Student: A tryptophan ringed by heavy-chain side chains stands out at this site, on a lactococcin 972 family bacteriocin from Serinicoccus marinus.

Target: MSALTLAWTLSVVGASPSNAIEVEYPNEGGEWRYGYSWQKAVSRYNHPSQCHGSTVTDPNGAESRSIQTAAGNFSEAGLWWSWNRSYYYWLC

Starting antibody Fv: VH: QVQLQQPGAELVKPGASVKMSCKASGYTSTNYIMTWVKQRPGQGLEWIGDIDSSDGDTNYNEKFKSKATLTVDTSSSTAYMQLRSLTSEDSAVYYCARVDPYWDDDDPLKQYWGQGTSVTVSS VL: DIVLTQSPVSLAVSLGQRATISCRASESVTFGSLTLLYWYQQKPGQAPKLLIYRASNLQSGIPARFSGSGSRTDFTLTIHPVEADDVATYYCQQGYKFPPTFGGGTKLEIK

This is the structural model for those sequences.
Amino acid sequence: MSALTLAWTLSVVGASPSNAIEVEYPNEGGEWRYGYSWQKAVSRYNHPSQCHGSTVTDPNGAESRSIQTAAGNFSEAGLWWSWNRSYYYWLC
Amino acid sequence: QVQLQQPGAELVKPGASVKMSCKASGYTSTNYIMTWVKQRPGQGLEWIGDIDSSDGDTNYNEKFKSKATLTVDTSSSTAYMQLRSLTSEDSAVYYCARVDPYWDDDDPLKQYWGQGTSVTVSS
Amino acid sequence: DIVLTQSPVSLAVSLGQRATISCRASESVTFGSLTLLYWYQQKPGQAPKLLIYRASNLQSGIPARFSGSGSRTDFTLTIHPVEADDVATYYCQQGYKFPPTFGGGTKLEIK
């Protein structure tokens, strides 16, 4: 039996941004951008030295998962906007 | 910079379909959200739906779900809306509006609008 | 759907005076500190033009005589001083809850 398991840091952010897009610099490194982008709930992440990705989900099981992204590039995931989305970044 | 070109007018018969275009010029970004909006004479604005140019994913106002079909052709920088089973209630101006994804800037939001296609449904 | 009710439906304002346009939402369009309420200007024969984003932020290239205020359900667009170029219909729009919706519009004229 084969299972694809990504080793990643899961970060769930409750919405309370002062801007439409929040910008954070996780302890694991890189730049994480997430929130509202004109009718989309988005999660983008750029780690300078590791492969990585990003994910957006809702509580009812809808999910957008980025492709695995090479160091130095922004990953991109998004669902159509709603206030109850959850946002993640991950490392390979 | 980005200009969205729409045909100015379409005269169509009841029951027919019409497919209208929204072509971008001057700027060639392939990662955008195209929004379509209806405005009847003397009426307000109604959101029809959105399409994500990167994967063709759509989000329709339930009111228009059986009326409109949105597509994109990224190779020609053109978005399309098809309206089917036309009635007099479909007579309106239809706008396309493009919003580049707001990834790197805090503000402001960049919006580009076409000048509208006037659809008249008459027998 | 969130219903946006604008008032007045029309108004006439003397040059140099203040115009005040109201938009009331049927439910809050604010989530935490994020308010997804927008103001547009539309002149006859033209597409709408964004004036104010997220209730109170002036869009690039829009004169400072336009301002927005309000939160949750009650919002105001203010034009001061009113100029002849401001003759148009003004719409509020919410992007908080699917589907996005617009107010019915407010027509501004010079008296």

Tutor: That is target W80. Binder residues carry VH or VL, numbered sequentially along each chain; unlabelled residues are the target's. Every structure and binding verdict here is computed, not measured. We compare each variant with the template, the best design so far.

Student: If VH I33L/VL F31V were built, would it beat the template?

Tutor: Probably not; it should fall far short. In the template, VH I33 in CDR-H1 rests against W38, K40 and W80, and VL F31 in CDR-L1 against W83. The variant has no reliable pose, so either swap could be responsible.

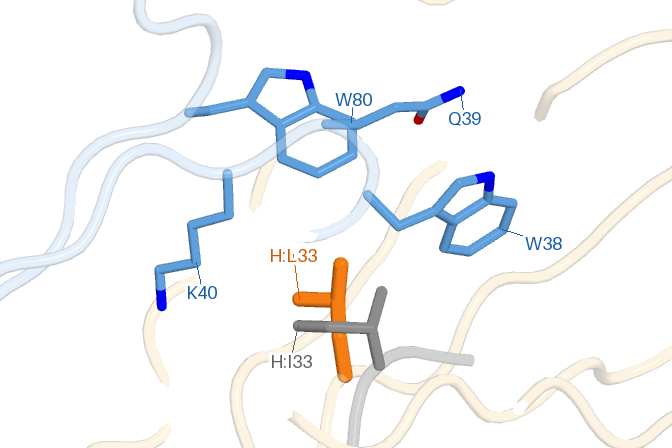
VH I33L beside W38, Q39, K40 and W80, with the old side chain gray, the new orange and target residues blue. Dashes in these pictures mark polar contacts in a single prediction; the description keeps to bonds found in a majority of the models.

Student: Does VH D104G/L109I leave affinity intact?

Tutor: No, predicted affinity drops sharply. In CDR-H3, VH D104 forms salt bridges with R33 and R44, while VH L109 touches W38. Glycine removes the charge and isoleucine changes the branching, but without a trustworthy pose their effects are unclear.

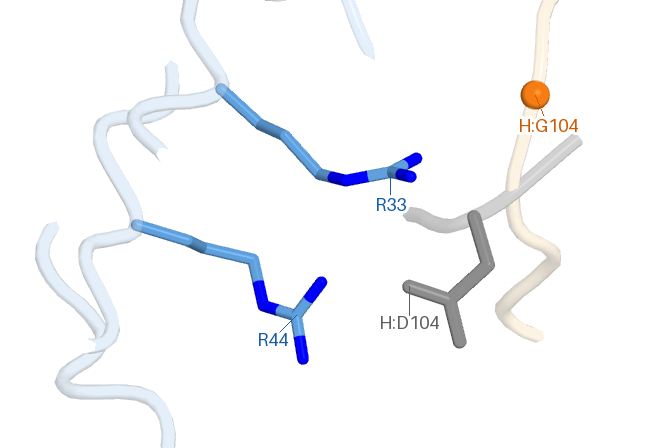
VH D104G, overlaid on the template's pose, with R33 and R44.

Student: Would VH I33F alone mature affinity?

Tutor: No, it erodes modelled affinity. The pose shifts, and the ring meets K40, E76 and A77, leaving W38 and W80. VL P100 gains Q39, but VH D52 loses W80. Losing tryptophan contacts in this pose may explain the decline.

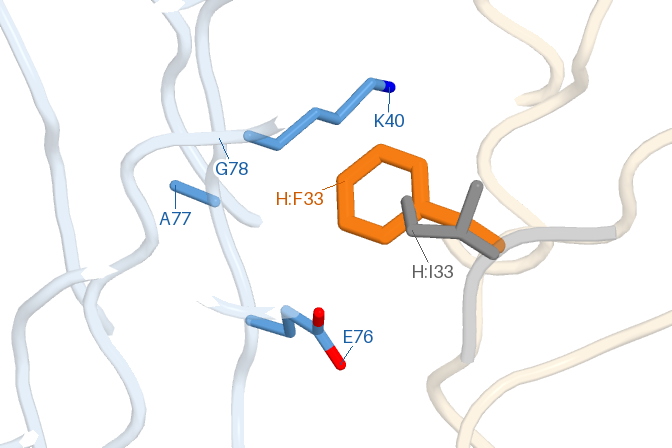
VH I33F near K40, E76, A77 and G78, with the old binder overlaid on the new pose.

Student: Should VH P101F/VL L36P bind worse than the template?

Tutor: Yes, far worse by prediction, with no dependable pose. VH P101 has no steady target contact, whereas VL L36 lies against Y36 and W81. Removing one proline and adding another could distort either loop.

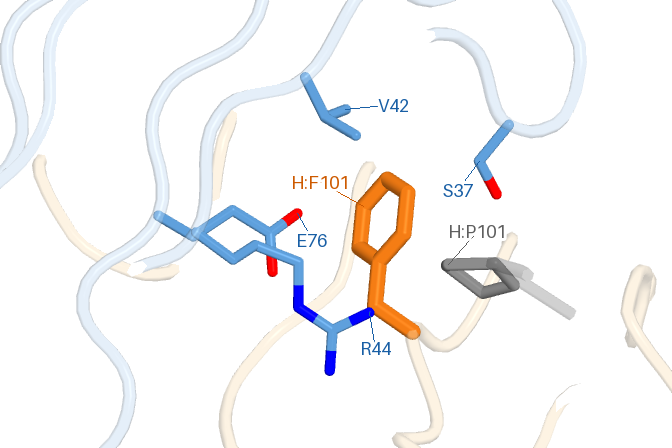
VH P101F with S37, V42, R44 and E76.

Student: Is VL F31P/Y38E predicted to bind more strongly?

Tutor: No, it appears to bind much more weakly. The aromatic rings that meet W83 and W38, respectively, are both gone, and the model cannot place the variant with confidence. Glutamate is plausibly a poor replacement beside a tryptophan, though it isn't tested alone.

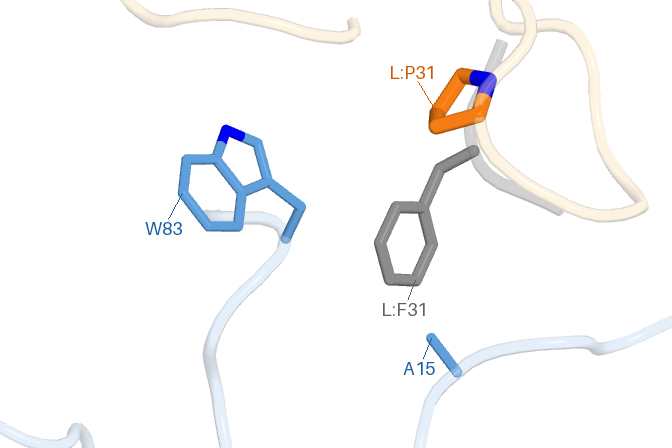
VL F31P, overlaid on the template's pose, with A15 and W83.

Student: Suppose we make VH V99T/D104S. Would it outdo the template?

Tutor: Probably not; it should trail badly, and its pose is uncertain. Threonine puts a hydroxyl where VH V99 meets W38, and serine cannot form salt bridges with R33 and R44. Both variants lacking VH D104 fare poorly, suggesting its charge matters, but each carries another swap.

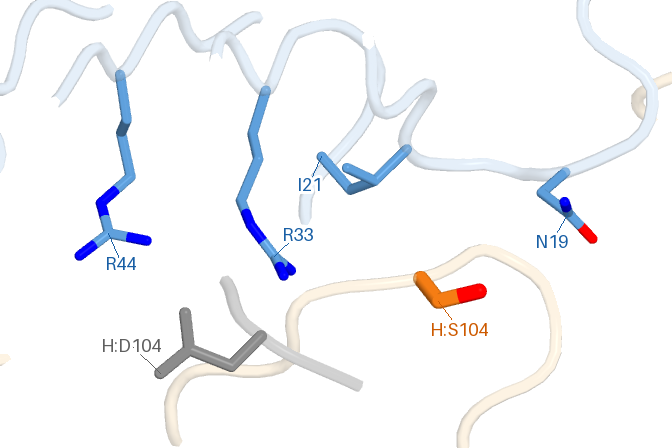
VH D104S, overlaid on the template's pose, with N19, I21, R33 and R44.

Student: Is affinity preserved with VL L36F/P100L?

Tutor: Predicted affinity actually increases, making this the new template. VL F36 keeps Y36 and W81 and adds W83. In CDR-L3, VL L100 settles against Q39, which proline only grazes. The pose shifts too: VH P101 gains a backbone hydrogen bond to S37, VH Y102 reaches E76, and VH D104 reaches I21. Larger nonpolar side chains seem to fill this surface better, though neither swap can be credited separately.

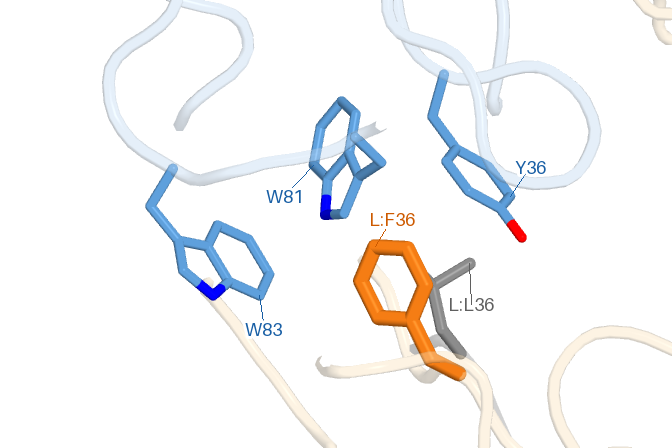
VL L36F with Y36, W81 and W83.

Student: Is VH Y102W/VL F98L an affinity-maturing change?

Tutor: No, computed affinity declines. At VH 102, tryptophan keeps V42 and R44 but trades E76 for I21, which VH D104 loses. Leucine at VL 98 gives up phenylalanine's steady contact with Q39. Either change could account for the drop.

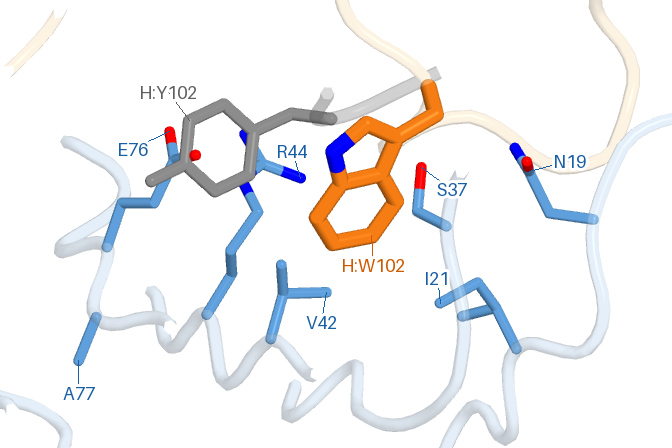
VH Y102W with N19, I21, S37, V42, R44, E76 and A77.

Student: Should we expect weaker binding from VH D50W/P101R?

Tutor: Yes, the prediction is far weaker, with no credible pose. VH D50 in CDR-H2 sits against W80, where tryptophan may be too bulky. Arginine replaces the proline whose backbone bonds to S37, adding positive charge near K40. Both explanations remain guesses.

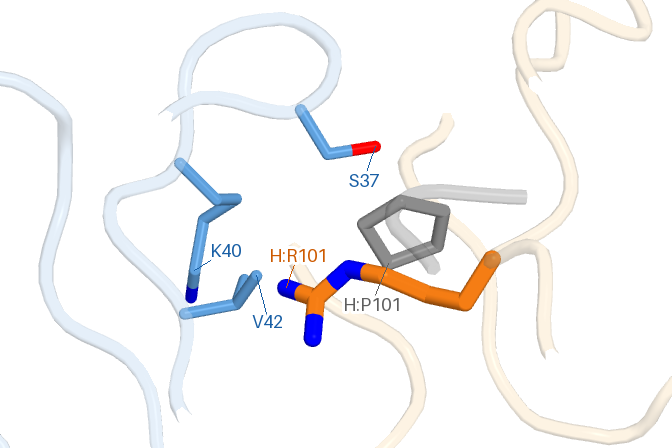
VH P101R, overlaid on the template's pose, with S37, K40 and V42.

Student: Does VH D52A look like a stronger binder?

Tutor: No, it is predicted to be much weaker, and no convincing pose emerges. VH D52 forms a salt bridge with K40 and touches W80. Alanine removes both charge and reach, and since this swap stands alone, the case for aspartate is more direct.

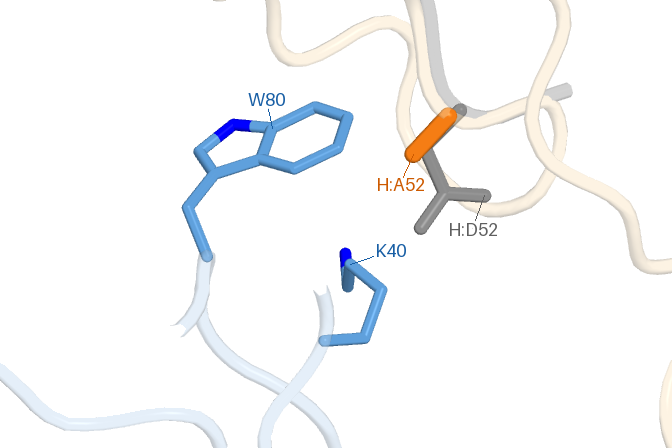
VH D52A, overlaid on the template's pose, with K40 and W80.

Student: Would VH D50W/Y102H, once built, beat the template?

Tutor: Probably not; it should lag far behind. Tryptophan again goes in beside W80, while a smaller histidine replaces the tyrosine touching V42, R44 and E76. The pose is unresolved. The recurring VH D50W is suspect, but never isolated.

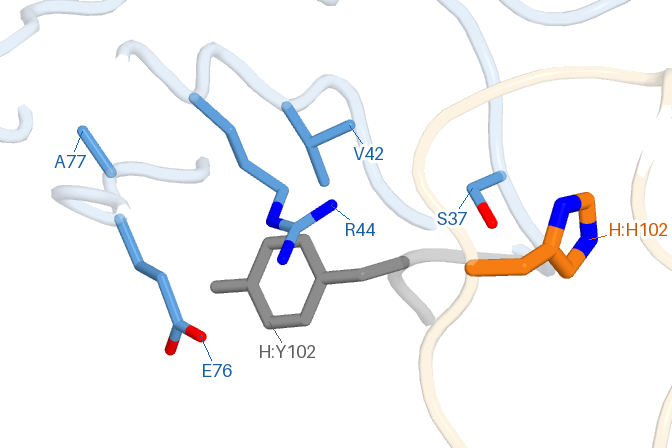
VH Y102H, overlaid on the template's pose, with S37, V42, R44, E76 and A77.

Student: Does affinity survive VH I51A?

Tutor: Yes, modelled affinity is about the same. Isoleucine and alanine alike only brush W80, so this side chain seems to contribute little. The template stays as it is.

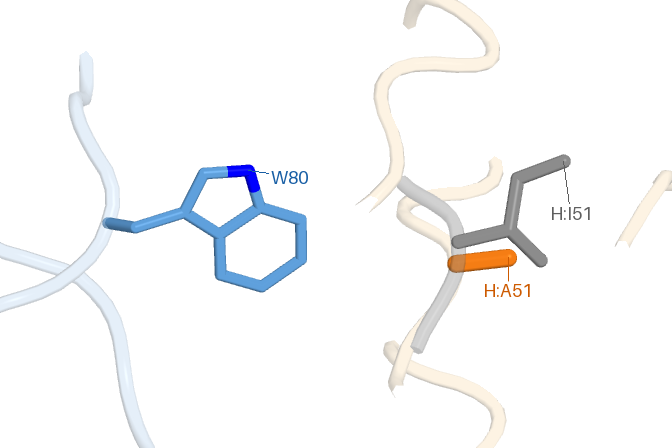
VH I51A beside W80.

Student: Would VH I33F mature affinity on the current template?

Tutor: Yes, it raises predicted affinity and is carried forward. This time the ring retains W38, K40 and W80. VH D52 and VH D57 gain close contact with K40, and VH D55 forms a salt bridge with it. Meanwhile, VH P101 loses its bond to S37, and VH Y102 loses V42 and R44. The earlier attempt lacks VL L36F/P100L, so those swaps presumably support a pose that accommodates the ring.

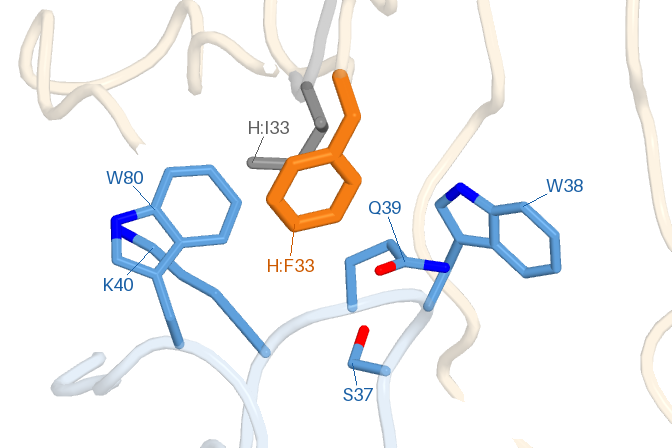
VH I33F with S37, W38, Q39, K40 and W80.

Student: Should VH D50Y/VL N57D bind worse?

Tutor: Yes, it is expected to bind far worse. VH Y50 keeps W80, adds Q39 and hydrogen-bonds to W38, but the pose shifts: VH D55 and VH D57 lose K40, and VH Y102 loses Y36. In CDR-L2, VL N57 skims S16 and P17, while its replacement holds no steady contact. Bulk at VH 50 may displace more than it gains, which would fit the tryptophan variants too.

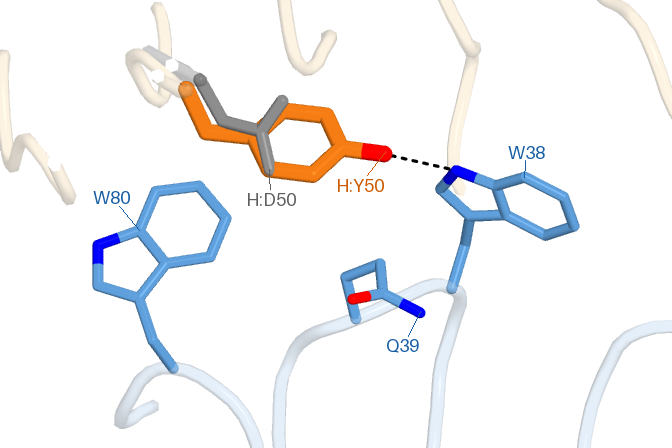
VH D50Y with W38, Q39 and W80.

Student: Is stronger binding predicted for VL S33Y?

Tutor: No, it appears weaker. Serine hydrogen-bonds to the backbone of G14, whereas tyrosine merely grazes P17. VH D105 gains side-on contact with N19 but loses its backbone bond there and its contact with S18, and VH D57 loses close contact with K40. A short hydroxyl side chain apparently suits this target loop better.

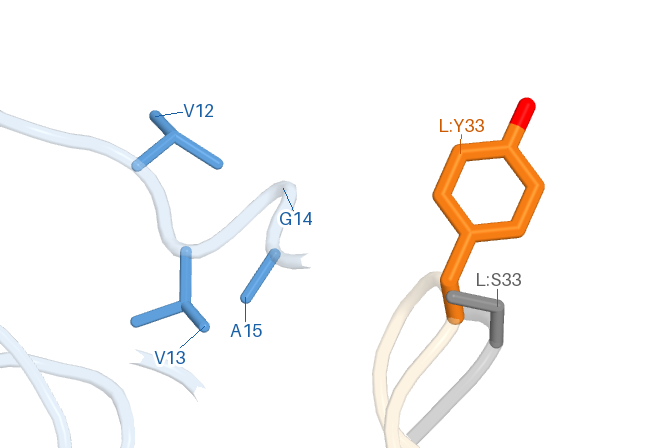
VL S33Y with V12, V13, G14 and A15.

Student: Which design comes out best overall?

Tutor: The one combining VH I33F with VL L36F/P100L. It is predicted to bind far better than the start, with a confidently modelled interface.

Final sequence: VH: QVQLQQPGAELVKPGASVKMSCKASGYTSTNYFMTWVKQRPGQGLEWIGDIDSSDGDTNYNEKFKSKATLTVDTSSSTAYMQLRSLTSEDSAVYYCARVDPYWDDDDPLKQYWGQGTSVTVSS VL: DIVLTQSPVSLAVSLGQRATISCRASESVTFGSLTFLYWYQQKPGQAPKLLIYRASNLQSGIPARFSGSGSRTDFTLTIHPVEADDVATYYCQQGYKFPLTFGGGTKLEIK

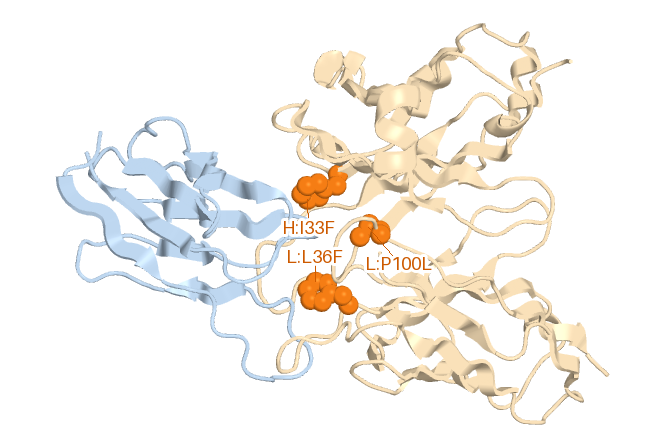
The final complex, target pale blue and binder pale orange, with side chains that differ from the start as orange spheres.

Student: So what does this target want from a binder?

Tutor: The predictions favor nonpolar cover for its tryptophans and acidic partners for its basic residues. VL F36 spans Y36, W81 and W83, with VL L100 against Q39; given that pair, VH F33 fits across W38, K40 and W80. VH V99, VH L109 and VL Y38 also cover W38, and VL F31 covers W83.

VH D52 has the clearest support among the acids, pairing with K40 alongside VH D55 and VH D57, while VH D104 pairs with R33. A small serine at VL 33 suits the backbone near G14.

The predictions argue against alanine at VH 52 and tyrosine at VL 33. More tentatively, since the evidence comes from paired swaps, they discourage large rings at VH 50, prolines at VL 31 or VL 36, and replacing VH Y102, VH D104 or VL F98.